Engineer: The target is a DUF1858 domain-containing protein, and its largely helical site mixes nonpolar side chains with charged and polar groups. How does a nanobody cover the greasy parts without leaving the polar ones stripped of water and unpaired?

Target: MTITKEMTITEVVTKYPKTIPIFYKHGMGCLGCAAAQFENIEQGARAHGINIDELIADLNKVVAEQAQS

Starting nanobody: QLQLVESGGGLVQAGGSLRLSCTASGRANLMGWFRQGPGKEREFVALIDLSDGSEYYADSVKGRFTISRDNAKNTLYLQMNSLKSEDTAVYYCAAFVIYPEDPRLYQYWGKGTRVTVSS

This is the structural model for those sequences.
């Protein structure tokens, strides 16, 4: 599992740009605002009422698909 | 700075269709549409990954809205079909830019185009 809930949102989206739509699909608010620059995925999910397990699963699925291409 | 100009908003009857356009002044990694209804926060509508054409939709619009692009004109489209009163909002074009070795996500937004769906 490449992406963990302790990673910051900014480091994930800059390293894996295909994760951007996944965050928005799950209801993550502002990815580029000042707060999002320092939040980890768990903090962001909690702040927006997002299911962290589903989000992490979808994020890792996208990263796995990008690595195979 | 990347500039985005939306057009195509207007008044439409429920069940009708409308196509929004967004012209960008430069390249982006992803582009898409967000909307803000009266008294609500801005919400995701659709995104397209400009590297491979992958499309992503909010559940509320899936099957009714289609995102597309014209690379030659650097223009993004949102085809909105089967419109409902709850689709009433200001629609914003958005672009996301990531530079190598830069730890920040750059976001750019248009001024918005108003869509009103009457019942």
């Amino acid at each position: 599992m490449t992406i963990t809930k302790e990673m910051t949102i900014t480091e994930v989206v800059t390293k894996y740009p295909k994760t951007i739509p996944i965050f928005y699909k799950h209801g993550m608010g502002c990815l580029g605002c000042a707060a999002a620059q320092f939040e980890n995925i768990e903090q962001g999910a909690r702040a927006h009422g997002i299911n962290i397990d589903e989000l992490i699963a979808d994020l890792n699925k996208v990263v796995a698909e990008q690595a195979q291409s | 700075q990347l500039q985005l100009v939306e057009s195509g908003g207007g008044l439409v009857q429920a069940g009708g269709s409308l196509r929004l356009s967004c012209t960008a002044s430069g390249r982006a990694n992803l582009m898409g549409w967000f909307r803000q209804g009266p008294g609500k926060e801005r919400e995701f509508v659709a995104l397209i990954d400009l590297s491979d054409g992958s499309e992503y939709y909010a559940d509320s619009v899936k099957g009714r809205f289609t995102i597309s692009r014209d690379n030659a004109k650097n223009t993004l489209y949102l085809q909105m079909n089967s419109l409902k009163s709850e689709d009433t909002a200001v629609y914003y074009c958005a672009a996301f830019v990531i530079y190598p070795e830069d730890p920040r996500l750059y976001q750019y937004w248009g001024k918005g185009t108003r869509v009103t769906v009457s019942s």

Analyst: Every structure and binding outcome here is a model's prediction, and none is measured. Numbering runs sequentially along each chain. Initially, binder L30, L47 and Y56 rest on target P21, binder F34, F44 and F96 surround target Y24, and binder D49 and D52 form salt bridges with target K18. Each round alters the parent sequence, the best design so far.

Engineer: What does the swap P100->S do?

Analyst: Predicted binding is essentially unchanged, so the parent stays. Neither residue holds a lasting contact with the target.

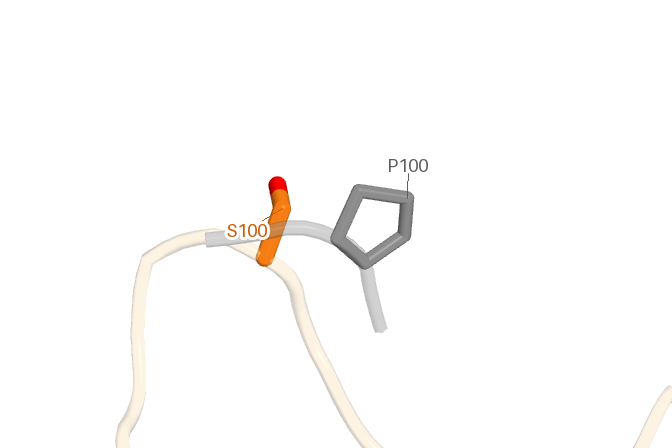
P100->S, with the old side chain gray and the new orange; target residues, otherwise blue, are too distant to draw. These views use one predicted model apiece and draw its polar contacts as dashes; the description keeps to bonds found in a majority of the models.

Engineer: And P103->V?

Analyst: It ranks better and becomes the parent sequence. Proline only grazes target T10 and T14, whereas valine settles against T10 and E11. Binder Q107 gains a hydrogen bond to the target's G32 backbone and binder L105 leaves target I20, suggesting that the loop adjusts without proline's constraint.

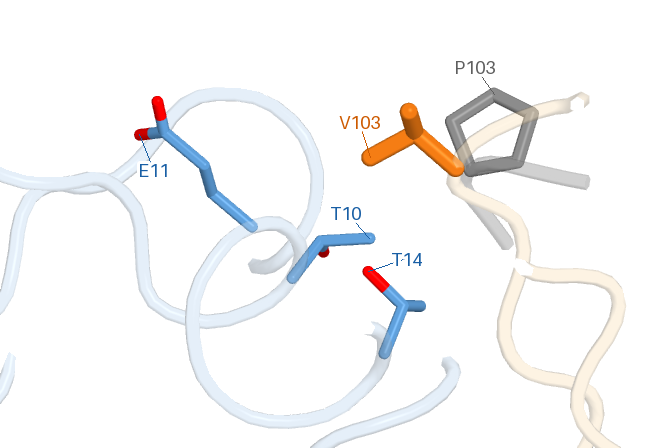
P103->V beside target T10, E11 and T14.

Engineer: What about L47->V/D52->Y?

Analyst: The pair comes out far behind in the prediction and is dropped. With no reliable pose, new contacts cannot be read. Shortening the leucine on target P21 or removing a salt bridge to target K18 could each be responsible.

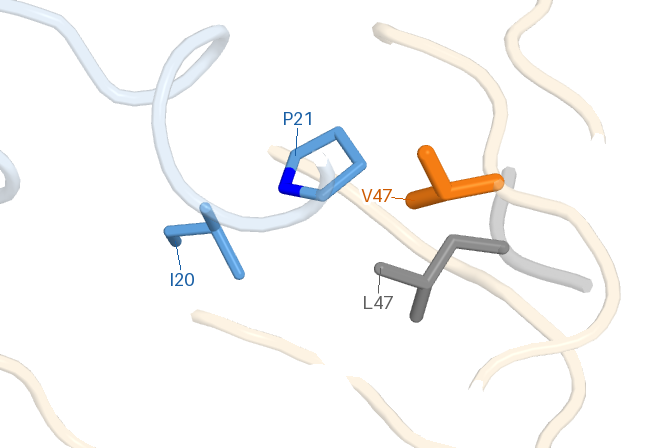
L47->V with target I20 and P21.

Engineer: How does L30->F/S54->D fare?

Analyst: It outperforms the parent in silico, and both swaps are kept. Phenylalanine lies against target P17, I20 and P21, which leucine only brushed. Aspartate turns serine's hydrogen bond with target K18 into a salt bridge. Fuller nonpolar coverage and charge pairing may both contribute.

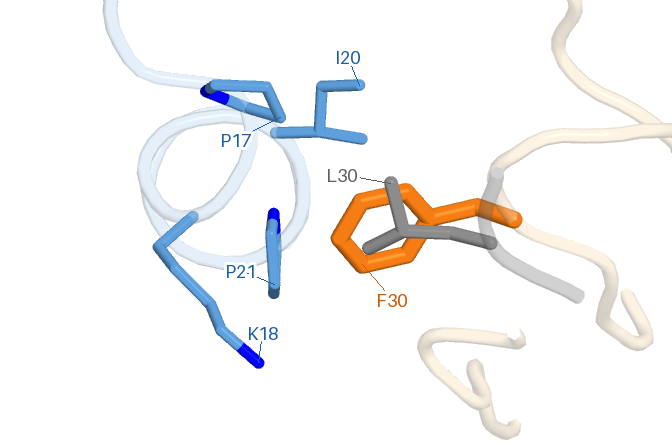
L30->F with target P17, K18, I20 and P21.

Engineer: Then F30->Y/R104->G?

Analyst: Predicted binding is reduced, so neither stays. Tyrosine keeps the ring's contacts and adds a hydrogen bond to the target's P17 backbone. Binder position 104 hardly meets the target either way, but binder V103 loses target T10. Glycine may loosen the loop, or the new bond may not repay the hydroxyl's lost water.

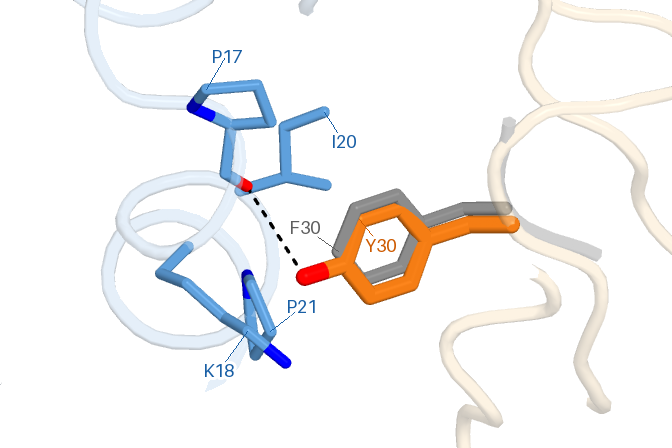
F30->Y with target P17, K18, I20 and P21.

Engineer: What happens with L47->E/L105->I?

Analyst: It ranks far worse and is discarded. Glutamate still meets target P21, but placing charge against that nonpolar ring is probably costly. Isoleucine keeps target V13 while trading L31 and G32 for I20, so either swap could be at fault.

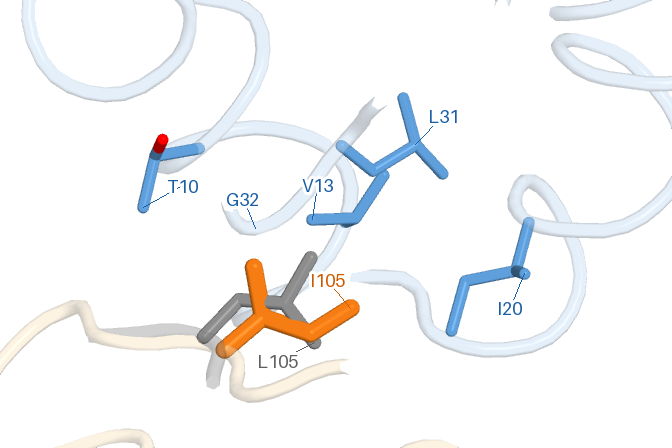
L105->I among target V13, I20, L31 and G32.

Engineer: And Y99->D/D102->E?

Analyst: The ranking is about level, and the parent stands. Neither position steadily engages the target before or after, though binder V103 slips off target T10.

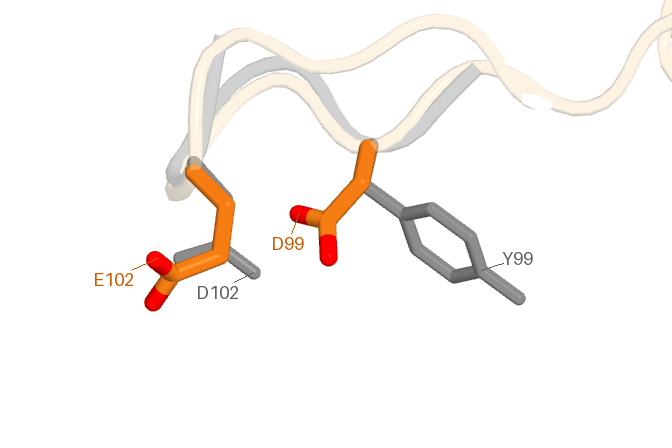
Y99->D/D102->E, with no target residue near enough to draw.

Engineer: What does L105->F give?

Analyst: Predicted binding is about the same, so leucine stays. The ring retains target V13, L31 and G32 and adds I20, while binder V103 loses target T10. The gain and loss may cancel.

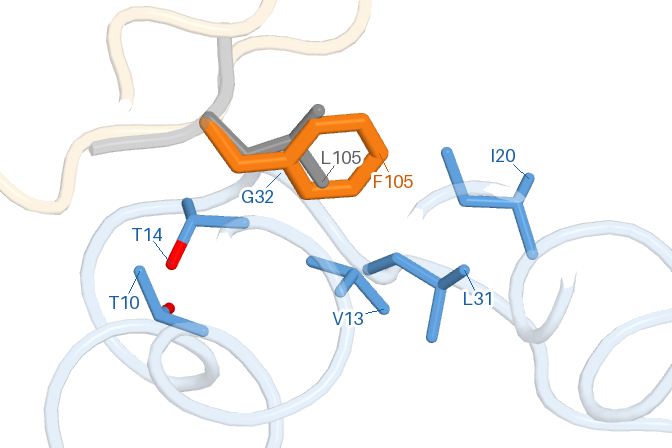
L105->F among target V13, I20, L31 and G32.

Engineer: How about Y56->L?

Analyst: It underperforms heavily in silico and is rejected. Leucine still reaches target P21, but the pose moves. Despite some new contacts, binder F30 loses target P21, binder F44 loses target Y24, and binder D49 loses its salt bridge to target K18. Tyrosine may help set the whole binder's orientation.

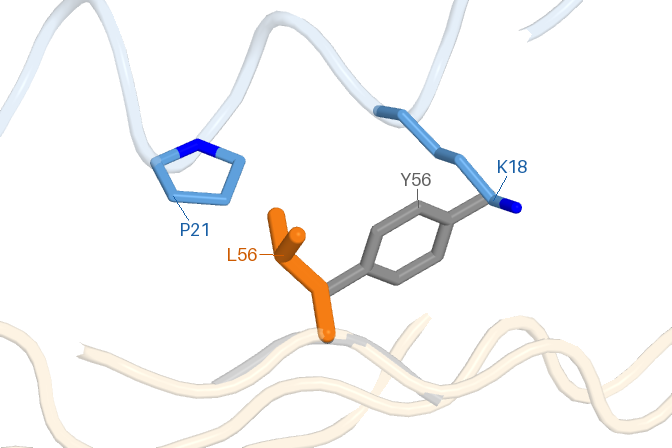
Y56->L near target K18 and P21, with the old binder laid onto the new pose.

Engineer: And Y56->E?

Analyst: That ranks worse, so tyrosine remains. Glutamate keeps contact with target P21 and adds a salt bridge to target K25, which apparently cannot replace a broad aromatic face against proline.

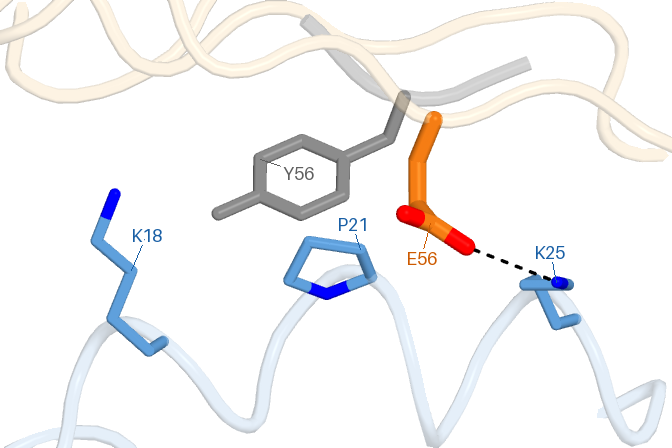
Y56->E with target K18, P21 and K25.

Engineer: What comes of L105->F/Q107->E?

Analyst: It comes out ahead in the prediction and is the new parent. Phenylalanine extends leucine's coverage to target T10 and A35. Glutamate keeps glutamine's hydrogen bonds to target Y24 and the L31 and G32 backbone, and nestles against C30, L31 and G32. Since L105->F alone is neutral on the same parent, glutamate appears decisive, at least alongside phenylalanine. Backbone NH groups at a helix's start often suit a carboxylate, which may explain this.

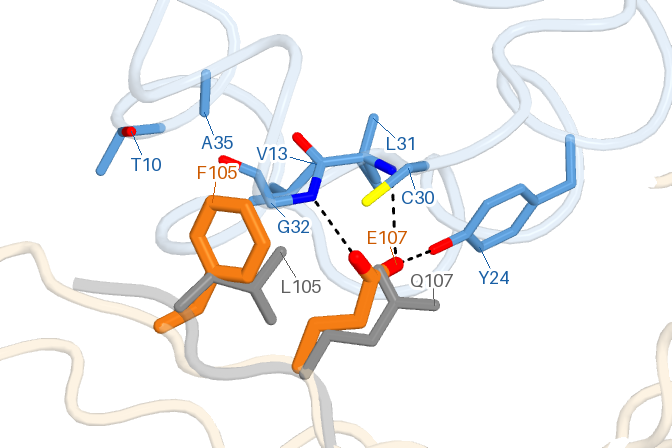
L105->F/Q107->E with target T10, V13, Y24, C30, L31, G32 and A35.

Engineer: What about F96->W/V103->Y?

Analyst: It roughly ties in silico and is not adopted. Tryptophan stays on target Y24, adds a hydrogen bond to it and reaches target I20, but binder I98 loses I20 and binder E107 loses target C30. Tyrosine, like valine in this parent, only skims the target.

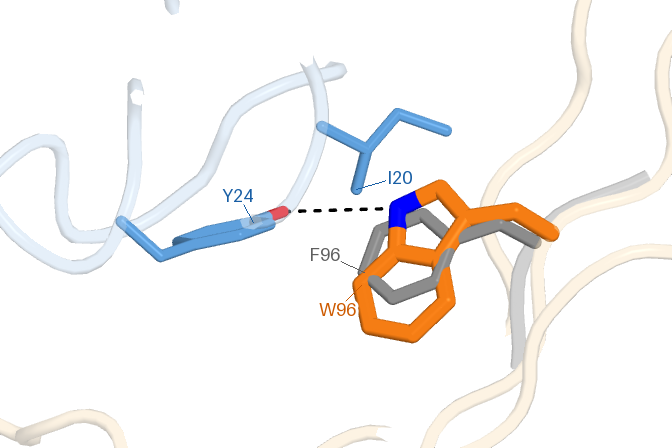
F96->W beside target I20 and Y24.

Engineer: And F96->V/P100->S?

Analyst: Predicted binding is improved, and both carry forward. Valine still meets target Y24, and serine hydrogen-bonds to the backbone of target T14, which proline scarcely reached. Binder F34 gains target G29, and binder L47 gains target Y24. Serine made no difference in the first round, so the smaller valine may allow a closer fit, but neither swap is isolated on this parent.

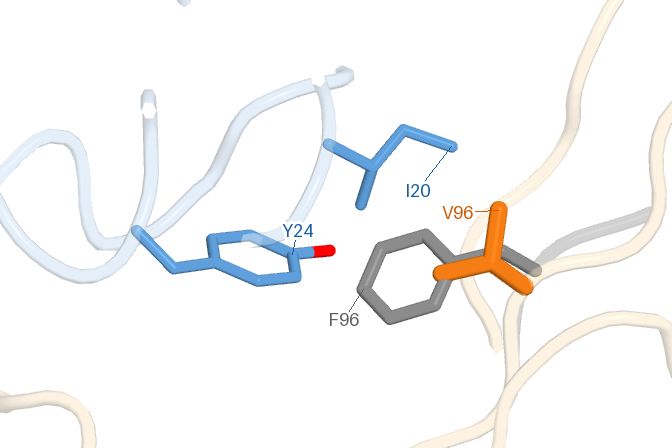
F96->V beside target I20 and Y24.

Engineer: How does V96->I/E107->Q do?

Analyst: It comes out behind in the prediction, leaving the parent in place. Isoleucine adds target I20, while glutamine keeps the hydrogen bonds and adds one to the target's G29 backbone. However, binder F30, I98 and F105 lose target P21, I20 and A35, respectively. Added bulk or lost charge may unsettle the fit.

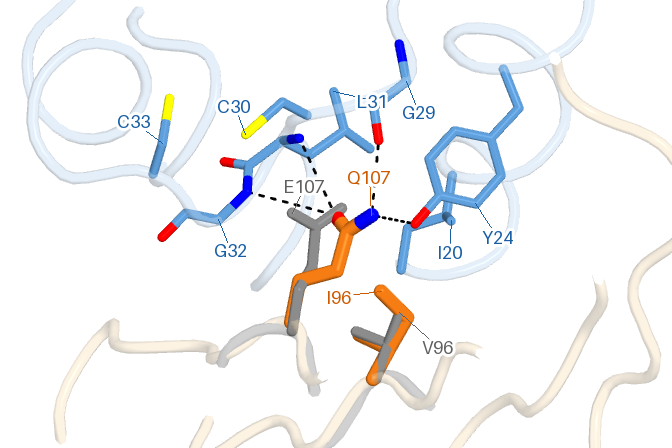
V96->I/E107->Q with target I20, Y24, G29, L31 and G32.

Engineer: What of D52->Q/Y56->L?

Analyst: It ranks worse and is set aside. Glutamine reduces a salt bridge with target K18 to a hydrogen bond. Leucine touches target P21 and K25 but lacks the hydrogen bond tyrosine now makes to K18. Binder D49 and D54 also lose their salt bridges, suggesting that this network is interdependent.

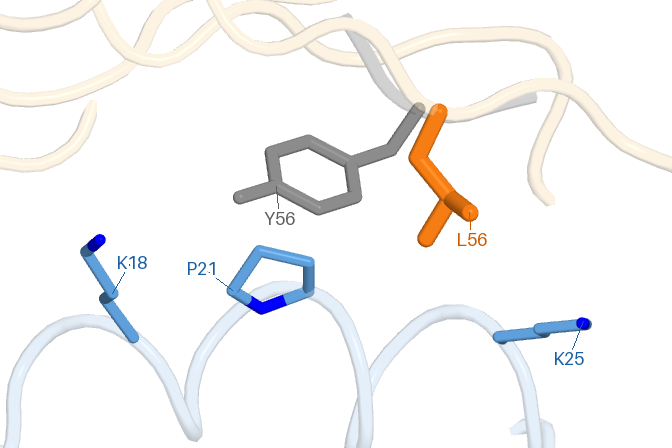
Y56->L with target K18, P21 and K25.

Engineer: And V103->G/F105->L?

Analyst: The pair underperforms in silico and is not kept. Leucine holds target V13 and L31 and picks up I20, but gives up T10, T14, G32 and A35. Binder position 103 stays marginal, and binder S100 loses its bond to target T14. Less coverage or a floppier loop could explain it.

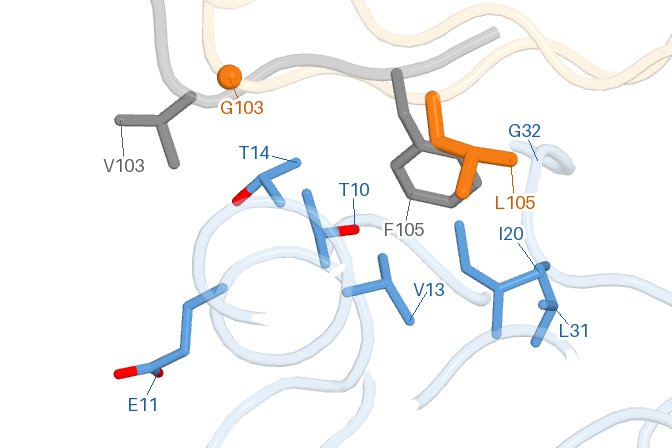
V103->G/F105->L with target T10, V13, T14, I20, L31 and G32.

Engineer: What does L47->H/R104->E do?

Analyst: Predicted binding is reduced, and the parent holds. Histidine keeps target Y24 but loses P21, while glutamate, like arginine, merely grazes target T14. Binder K62 no longer sits near the like charge of target K25, but the lost packing may outweigh that relief.

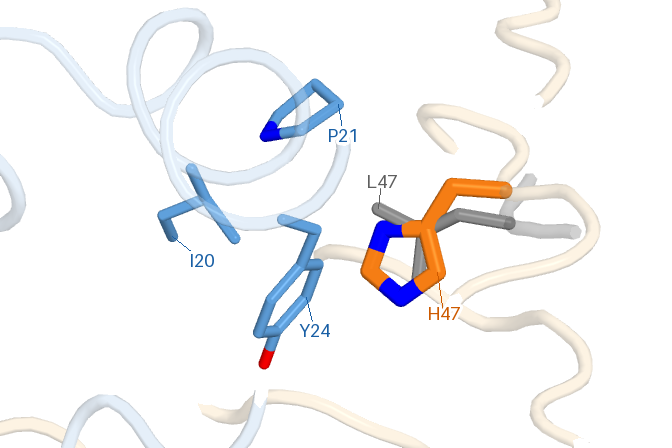
L47->H with target I20, P21 and Y24.

Engineer: Which design is best overall?

Analyst: The one carrying L30->F/S54->D/F96->V/P100->S/P103->V/L105->F/Q107->E. It ranks far better than the start, and its interface is predicted with confidence.

Final nanobody: QLQLVESGGGLVQAGGSLRLSCTASGRANFMGWFRQGPGKEREFVALIDLSDGDEYYADSVKGRFTISRDNAKNTLYLQMNSLKSEDTAVYYCAAVVIYSEDVRFYEYWGKGTRVTVSS

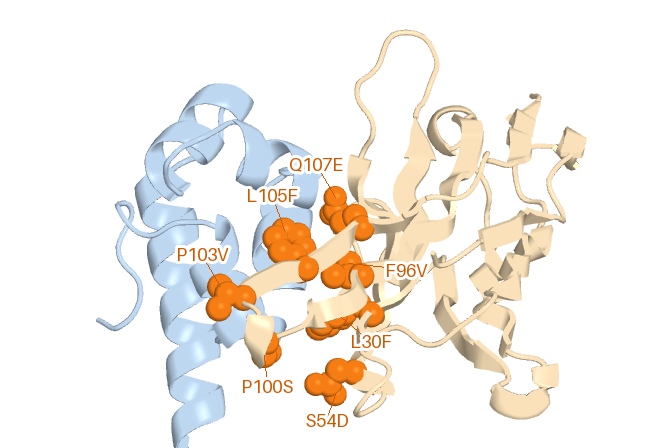
The final complex, with the target pale blue, the binder pale orange and side chains that differ from the start as orange spheres.

Engineer: So what does this target want from a binder?

Analyst: The predictions favor aromatic and nonpolar cover around target P21, from binder F30, Y56 and L47, beside an acidic cluster of binder D49, D52 and D54 around target K18. Binder F34, F44 and V96 enclose target Y24. They also favor binder F105 spanning target V13, L31 and A35, paired with binder E107 bonding to target Y24 and the L31 and G32 backbone. Compact V96 is favored together with binder S100, which bonds to the target's T14 backbone.

They disfavor leucine or glutamate at binder position 56. Less certainly, because those swaps come in pairs, they disfavor a smaller or polar residue at 47, losing the acid at 52 or 107, and glycine at 103 or 104. An added hydrogen bond or salt bridge does not ensure better predicted binding, so weigh it against the packing it may disturb.